# Shaping a nanobody against a DUF5666 protein

Our target is a DUF5666 domain-containing protein, or possibly one domain of it. The site we care about combines a short helix near its N-terminus with a largely hydrophobic patch of strands and loops.

Here is the target: MSLPNLDRLVATKGTKLVNDTTEVTATIAGIFVLEDTVFTSIKVSGTDAKSTYITTPATAIKAGALITGQGVLFSGVKLTSGSVNLILG

And here is the starting nanobody: EVQLVESGGRLVRTGGSLRLSCAASGFTSGIIASGWFRQAPGKEREVVAAIDYLRDRTWHADSVKGRFTISRDNAKNTVYLQMNSLKPEDTAVYYCAALSYVRSSLGDKYYWGQGTQVTVSS

This is the structural model for those sequences.
């Protein structure tokens, strides 16, 4: 029997590319920024909580950033511009 | 690149305690999980404990539950393994590992430290 490894312990339910302005409703463990991105919303339990997780919400977030809820899962994401990969939870 | 450096392994008596440290440097922003593995002579490497950064959860192997605790200090990019009630069976080289989500591969990448020896004497 093989031992569990880290990727099994943090097994995602897949990823989803978001590169348009359509809102995605899903259980989201993390948001990996693929290009400079401006968010319309980052929801927790259906309510926008963007300002909790982004200190300068009007400014583009640079590619390479990983945005997490630090134990809180997001419930939705909508972009103004840019591209992200959602790590589904 | 991420570099991991373990420290704190040494000789201890049965029943003793030891804390291992794993310092991460380089591009640490993509790390989504860390863990401690161990390998005793003649045995396969086994996972001891892990911490899932996305869901803020920890996991411990049954053989170490109640005795070992994984934790991290985000400000220092350091992961710890607190080892209590040590037994001779815990003798092994202990390795730190990190799982990083990298943009270009859209997948995960494992990084490993060099290992630190823990020896538990009777």
């Amino acid at each position: 029997m093989s031992l569990p490894n880290l990727d099994r312990l943090v097994a995602t339910k897949g990823t989803k590319l978001v590169n348009d302005t359509t809102e995605v409703t899903a259980t989201i463990a993390g948001i990996f920024v693929l290009e400079d991105t401006v968010f319309t919303s980052i929801k927790v339990s259906g309510t926008d909580a963007k300002s909790t997780y982004i200190t300068t919400p009007a400014t583009a977030i640079k590619a390479g950033a990983l945005i997490t809820g630090q134990g809180v899962l997001f419930s939705g994401v909508k972009l103004t511009s840019g591209s992200v990969n959602l790590i589904l939870g | 690149e991420v570099q991991l450096v373990e420290s704190g392994g040494r000789l201890v008596r049965t029943g003793g305690s030891l804390r291992l440290s794993c310092a991460a440097s380089g591009f640490t922003s993509g790390i989504i999980a860390s863990g401690w593995f161990r390998q005793a002579p003649g045995k396969e490497r086994e996972v001891v404990a892990a911490i899932d950064y996305l869901r803020d959860r920890t996991w411990h192997a049954d053989s170490v539950k109640g005795r070992f605790t994984i934790s991290r200090d985000n400000a220092k990019n350091t992961v710890y393994l607190q080892m209590n009630s040590l037994k001779p069976e815990d003798t092994a080289v202990y390795y730190c590992a990190a799982l990083s989500y990298v943009r270009s591969s859209l997948g995960d990448k494992y990084y490993w430290g060099q290992g630190t020896q823990v020896t538990v004497s009777s």

At the outset, the binder's F37, L99 and Y110 gather around L6 on the target helix. CDR2 lies against target L9, V10 and A29, while CDR3 reaches across to target F32.

The structures here are predictions, and every verdict on binding is computed from them rather than measured. We compare each mutant with the running best, initially the starting nanobody.

## Mutant 1: D52I, L54V and A97I

In CDR2, D52 rests against target V10 and L54 against target A29. In CDR3, A97 grazes target L6. This mutant is expected to be a weaker binder, so we set it aside. It has no reliable pose, which leaves us unable to trace the cause.

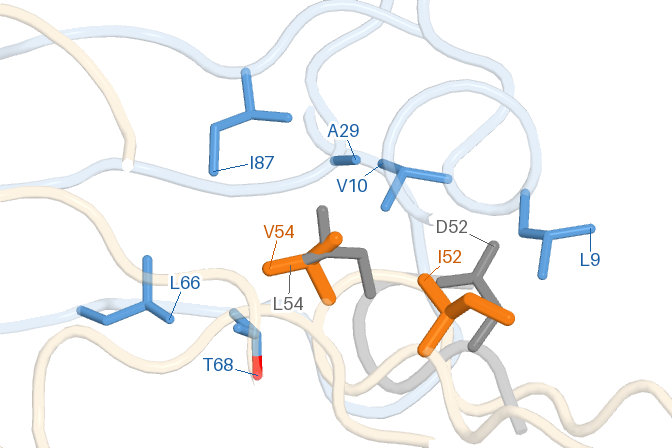
Binder mutations L54V and D52I, with old side chains in gray, new ones in orange, and target residues including V10 and A29 in blue. These views use one predicted model apiece and draw its polar contacts as dashes; some don't hold up in repeat predictions, and the text doesn't count them.

## Mutant 2: G30P

G30, in CDR1, just brushes target L66. Proline is predicted to be harmless, with no gain, so we keep glycine. The ring settles against target F32 and L66, and binder L54 also reaches L66, while binder W59 leaves target P4. Extra packing here is apparently not enough.

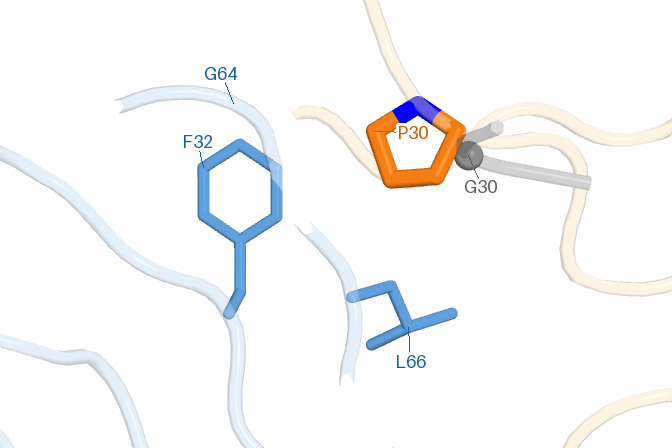
Binder mutation G30P beside target F32, G64 and L66.

## Mutant 3: L99G and Y110E

Both CDR3 residues lean on target L6, and Y110 also hydrogen-bonds to the backbone of target L6 and D7. Computed binding holds about level, and the running best stands.

The pose shifts. G99 hardly reaches target L6, while E110 lies against target L3 and bonds to its backbone. Binder D108 also stops crowding the like-charged target D7. These gains may offset the lost packing.

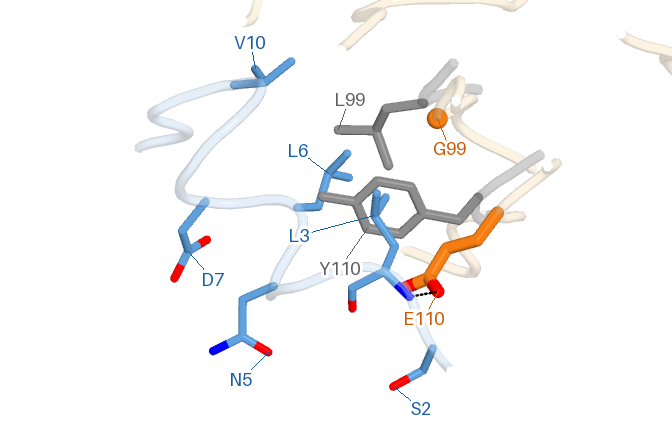
Binder mutations Y110E and L99G with target L3, N5, L6 and D7.

## Mutant 4: G30S, R103I and Y110L

G30 skims target L66. In CDR3, R103 covers target F32 and L34 and bonds to the L34 backbone, while Y110 holds the target helix at L6 and D7. We see little change in predicted binding and carry nothing forward.

S30 makes only glancing contact, I103 keeps the packing without the hydrogen bond, and L110 nearly lets go. So the bonds from R103 and Y110 seem dispensable in this setting.

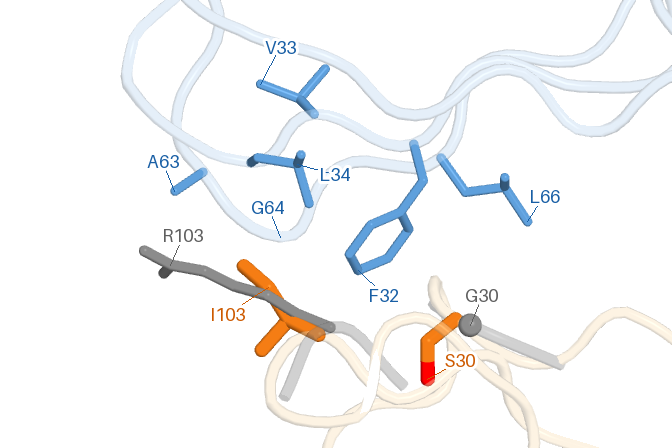
Binder mutations R103I and G30S near target F32, L34 and L66.

## Mutant 5: A33F and L106T

A33, in CDR1, lightly touches target L6 and V10, and L106, in CDR3, has no lasting contact. Computed binding goes down, and we drop the pair. No dependable pose emerges. A phenyl ring may be too big beside the helix, though A33F is never tested alone.

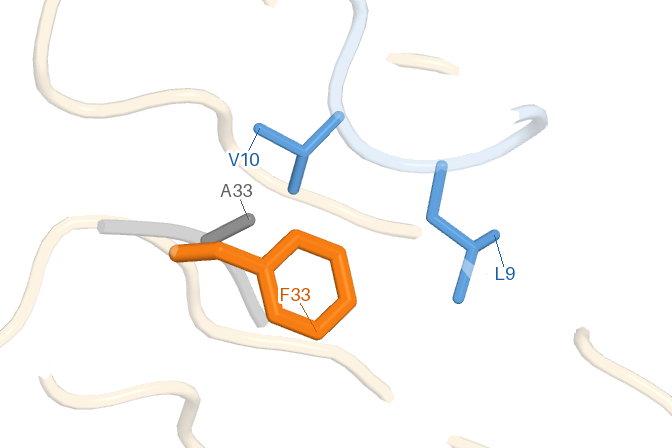
Binder mutation A33F next to target L9 and V10.

## Mutant 6: S100A and S104R

Neither of these CDR3 serines consistently meets the target. The mutations are predicted to be harmless, but they earn no place in the running best. Their side chains also stay clear of the target, which probably explains the result.

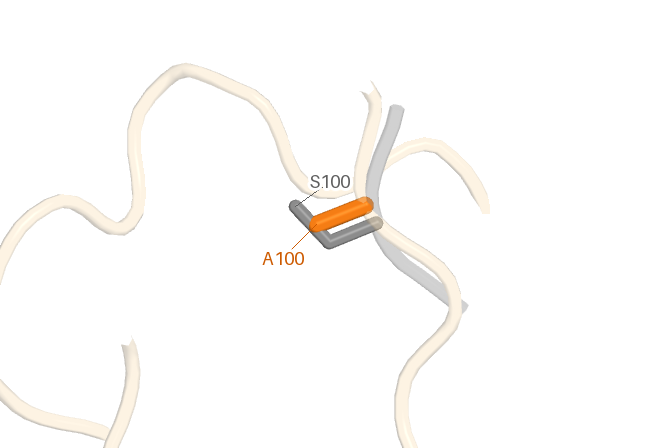
Binder mutation S100A, with no target residue close enough to draw.

## Mutant 7: G30N

We return to G30 and its faint contact with target L66. With asparagine, the nanobody is expected to be a stronger binder, and it becomes the running best.

N30 sits against target L66 and hydrogen-bonds to the backbone of target G64. Elsewhere, binder L54 gains target T68, binder R55 bonds to the backbone of target L88, and binder Y110 meets target N5. Since this mutation comes alone, it gets the credit. Why asparagine? Proline offers packing but no polar side chain, and serine is shorter, so the amide's reach to the backbone is the likely difference.

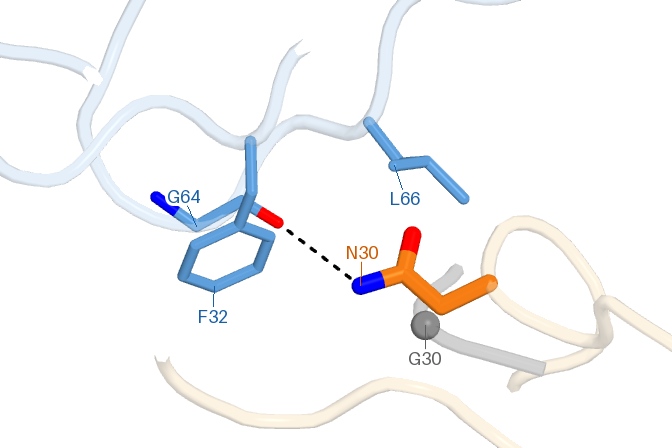
Binder mutation G30N beside target F32, G64 and L66.

## Mutant 8: R103M and D108P

In our new running best, R103 only grazes target F32, and D108, further along CDR3, has no regular partner. Computed binding goes up, and we keep both mutations.

M103 nestles among target F32, L34, A63 and G64, although binder Y101 loses its hydrogen bond to target N85. Flexible, nonpolar methionine plausibly fits this patch well. P108 stays off the target but could stiffen the loop, so the credit is shared.

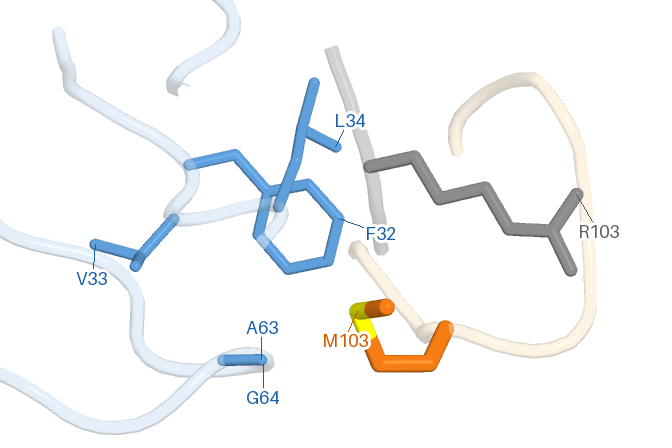
Binder mutation R103M, with the old binder laid onto the new pose, near target F32, L34, A63 and G64.

## Mutant 9: N30V, R55D and A98K

N30 bonds to target G64. R55, in CDR2, lies on target A29 and bonds to the backbone of target V10, L88 and G89. A98, in CDR3, brushes target L6. The combination is predicted to be very harmful, and we discard it.

There is no trustworthy pose to inspect. Still, valine cannot replace an amide's hydrogen bond, aspartate cannot donate bonds as arginine does, and lysine brings charge near a leucine. Any of these could contribute.

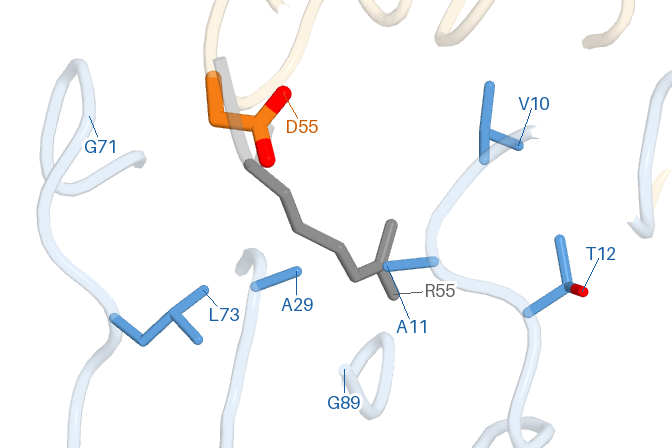
Binder mutation R55D with target V10, A29 and G89.

## Mutant 10: N30L and A98M

Here we replace N30, which engages target G64 and L66, and A98, at the edge of target L6. Computed binding goes down sharply, so the running best stays.

L30 rests on target F32 and L66 without the G64 bond, and M98 adds no real contact. Binder L54 loses target T68, and binder M103 loses target G64. Hydrophobic contact seems a poor substitute for the amide, though bulk at binder position 98 may also hurt.

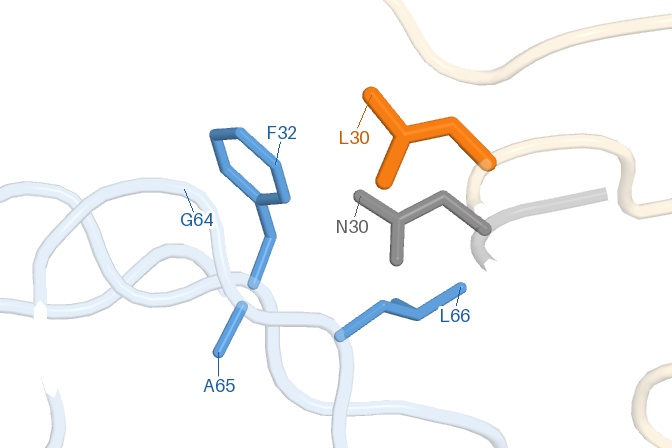
Binder mutation N30L near target F32, G64 and L66.

## Mutant 11: R55E, L99F and P108I

R55 ties into the target backbone at V10, L88 and G89, L99 presses on target L6 and D7, and P108 sits clear. We get what is expected to be a much weaker binder, and we leave it behind. Its pose is uncertain. Glutamate probably cannot maintain arginine's backbone bonds, but the other mutations remain suspects too.

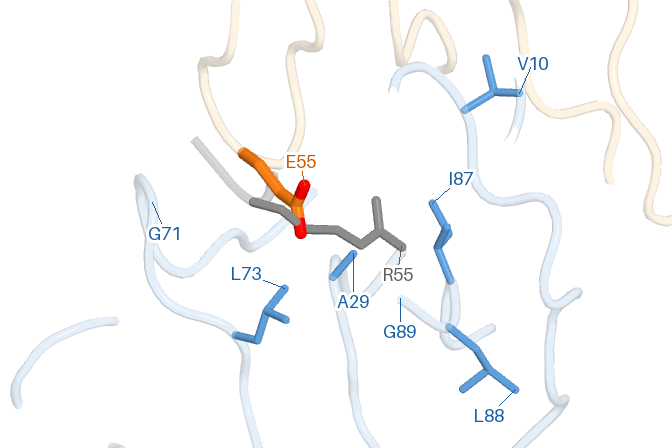
Binder mutation R55E with target V10, A29, L88 and G89.

## Mutant 12: L106W

L106 has no persistent partner on the target. Computed binding is essentially unchanged with tryptophan, and leucine stays. The larger ring finds no partner either, suggesting that this side chain lies outside the interface.

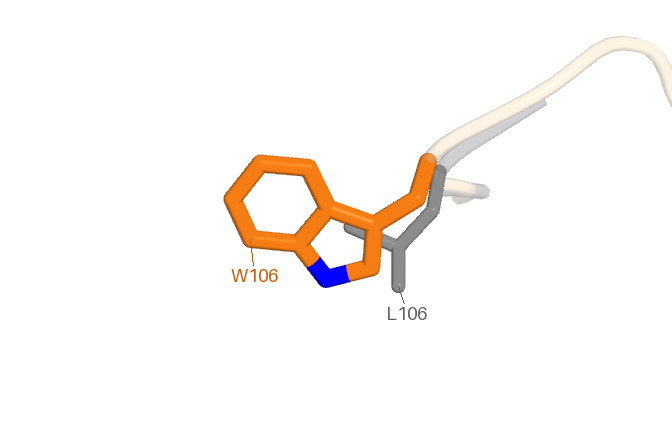
Binder mutation L106W, with no target residue near enough to show.

## Mutant 13: N30G, G35N and D56P

N30 contacts target G64 and L66. G35, in CDR1, skims target L6, and D56, in CDR2, skims target G71. Together these mutations are predicted to be strongly harmful, and none is kept.

G30 disengages, and P56 remains peripheral. N35 now meets target L6 while binder F37 moves from L6 to target P4, and binder R55 loses its bond to target L88. Undoing G30N probably costs us, and crowding at the helix may add to it.

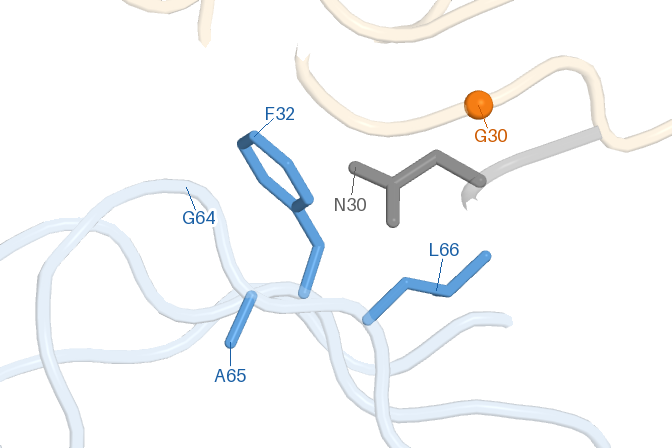
Binder mutation N30G beside target F32, G64 and L66.

## Mutant 14: F27T, N30E and V102L

In CDR1, F27 lightly touches target G64, where N30 bonds. In CDR3, V102 grazes target F32. Computed binding falls a long way, and we stay with the running best.

None of the new residues holds a contact, and binder M103 loses target A63 and G64. Glutamate is longer than asparagine and lacks its side-chain donor, which may help loosen this edge.

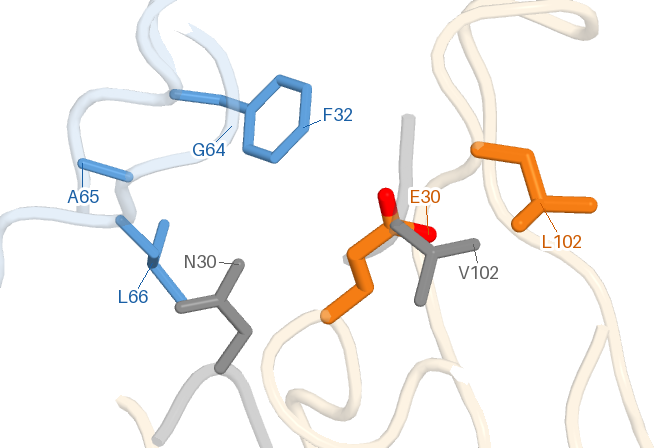
Binder mutations N30E and V102L near target F32, G64 and L66.

## Mutant 15: Y101V and Y110F

Now take two CDR3 tyrosines. Y101 spans target F32 and I87, while Y110 lies on target L6 and D7 and bonds to D7. This mutant is expected to be a far weaker binder, so we pass over it.

V101 touches target F32 and L66 but misses I87, and F110 retains only target L6. Binder N30 and M103 also lose packing. Since earlier mutants tolerate replacing Y110, shrinking Y101 is the likelier cause, though it is not isolated.

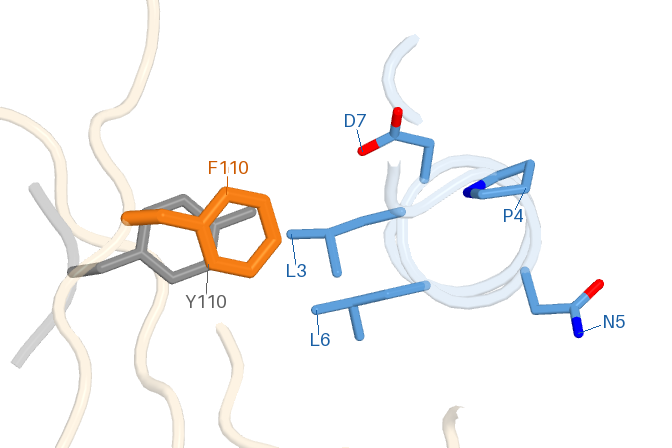
Binder mutation Y110F with target N5, L6 and D7.

## Mutant 16: S105T, L106G and Y110E

In CDR3, S105 and L106 make no sustained contact, while Y110 sits on target L6 and D7. The trio is predicted to be helpful, giving us a new running best.

T105 stays free, the G106 backbone bonds to target N85, and E110 meets target N5 and bonds to the L6 backbone. Binder E44 and A97 gain target M1 and L6, respectively. Glutamate often suits the exposed backbone amides at the start of a helix. But Y110E brings no net gain alongside L99G, and the N85 bond also appears in mutants 13 and 15, so neither clearly explains this result alone.

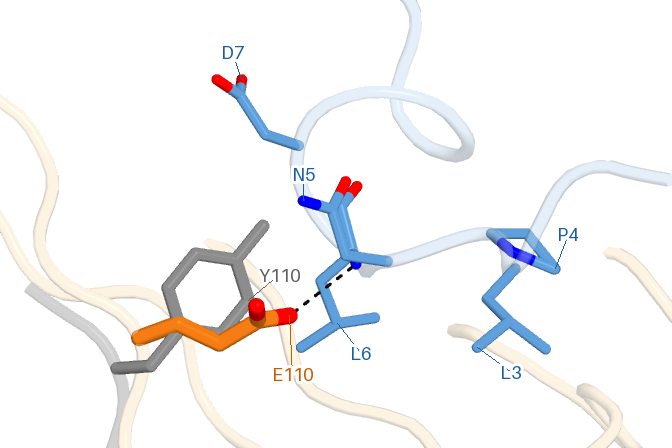
Binder mutation Y110E with target N5, L6 and D7.

## The final design: G30N, R103M, S105T, L106G, D108P and Y110E

Mutant 16 is our overall best. Its interface is confidently modelled, and it is expected to be a much stronger binder than the starting nanobody.

Here is its sequence: EVQLVESGGRLVRTGGSLRLSCAASGFTSNIIASGWFRQAPGKEREVVAAIDYLRDRTWHADSVKGRFTISRDNAKNTVYLQMNSLKPEDTAVYYCAALSYVMSTGGPKEYWGQGTQVTVSS

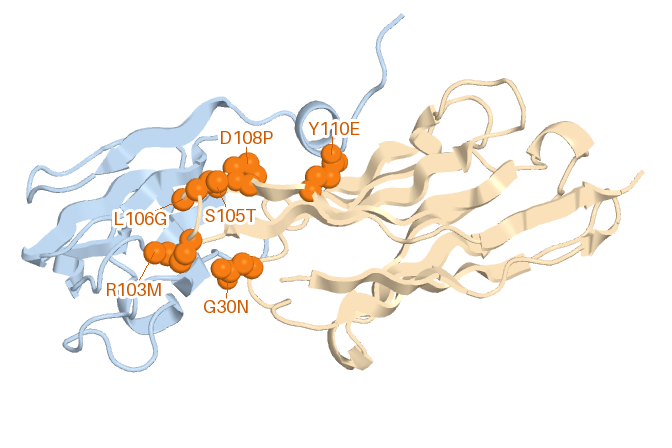
The whole final complex, with the target pale blue, the binder pale orange, and side chains that differ from the start as orange spheres.

## What this target wants

At the target helix, the predictions favor hydrophobic cover: binder F37, A97 and L99 around target L6, and binder V47 and W59 on target L9. Binder position 110 accepts several side chains, with glutamate bonding to the backbone in the best design.

Across the strands and loops, they favor hydrogen bonds to the target backbone, flanked by nonpolar packing. Asparagine at binder position 30 has the clearest support. The evidence from combined mutations also points to arginine at 55, a large aromatic at 101 and a flexible hydrophobic residue at 103.

They disfavor mutants that replace binder N30, make position 55 acidic, shrink Y101, or enlarge the small residues at 33, 35, 97 and 98, although each warning comes from mutations made together. And bigger side chains at binder positions 104 and 106, away from the target, bring no predicted gain.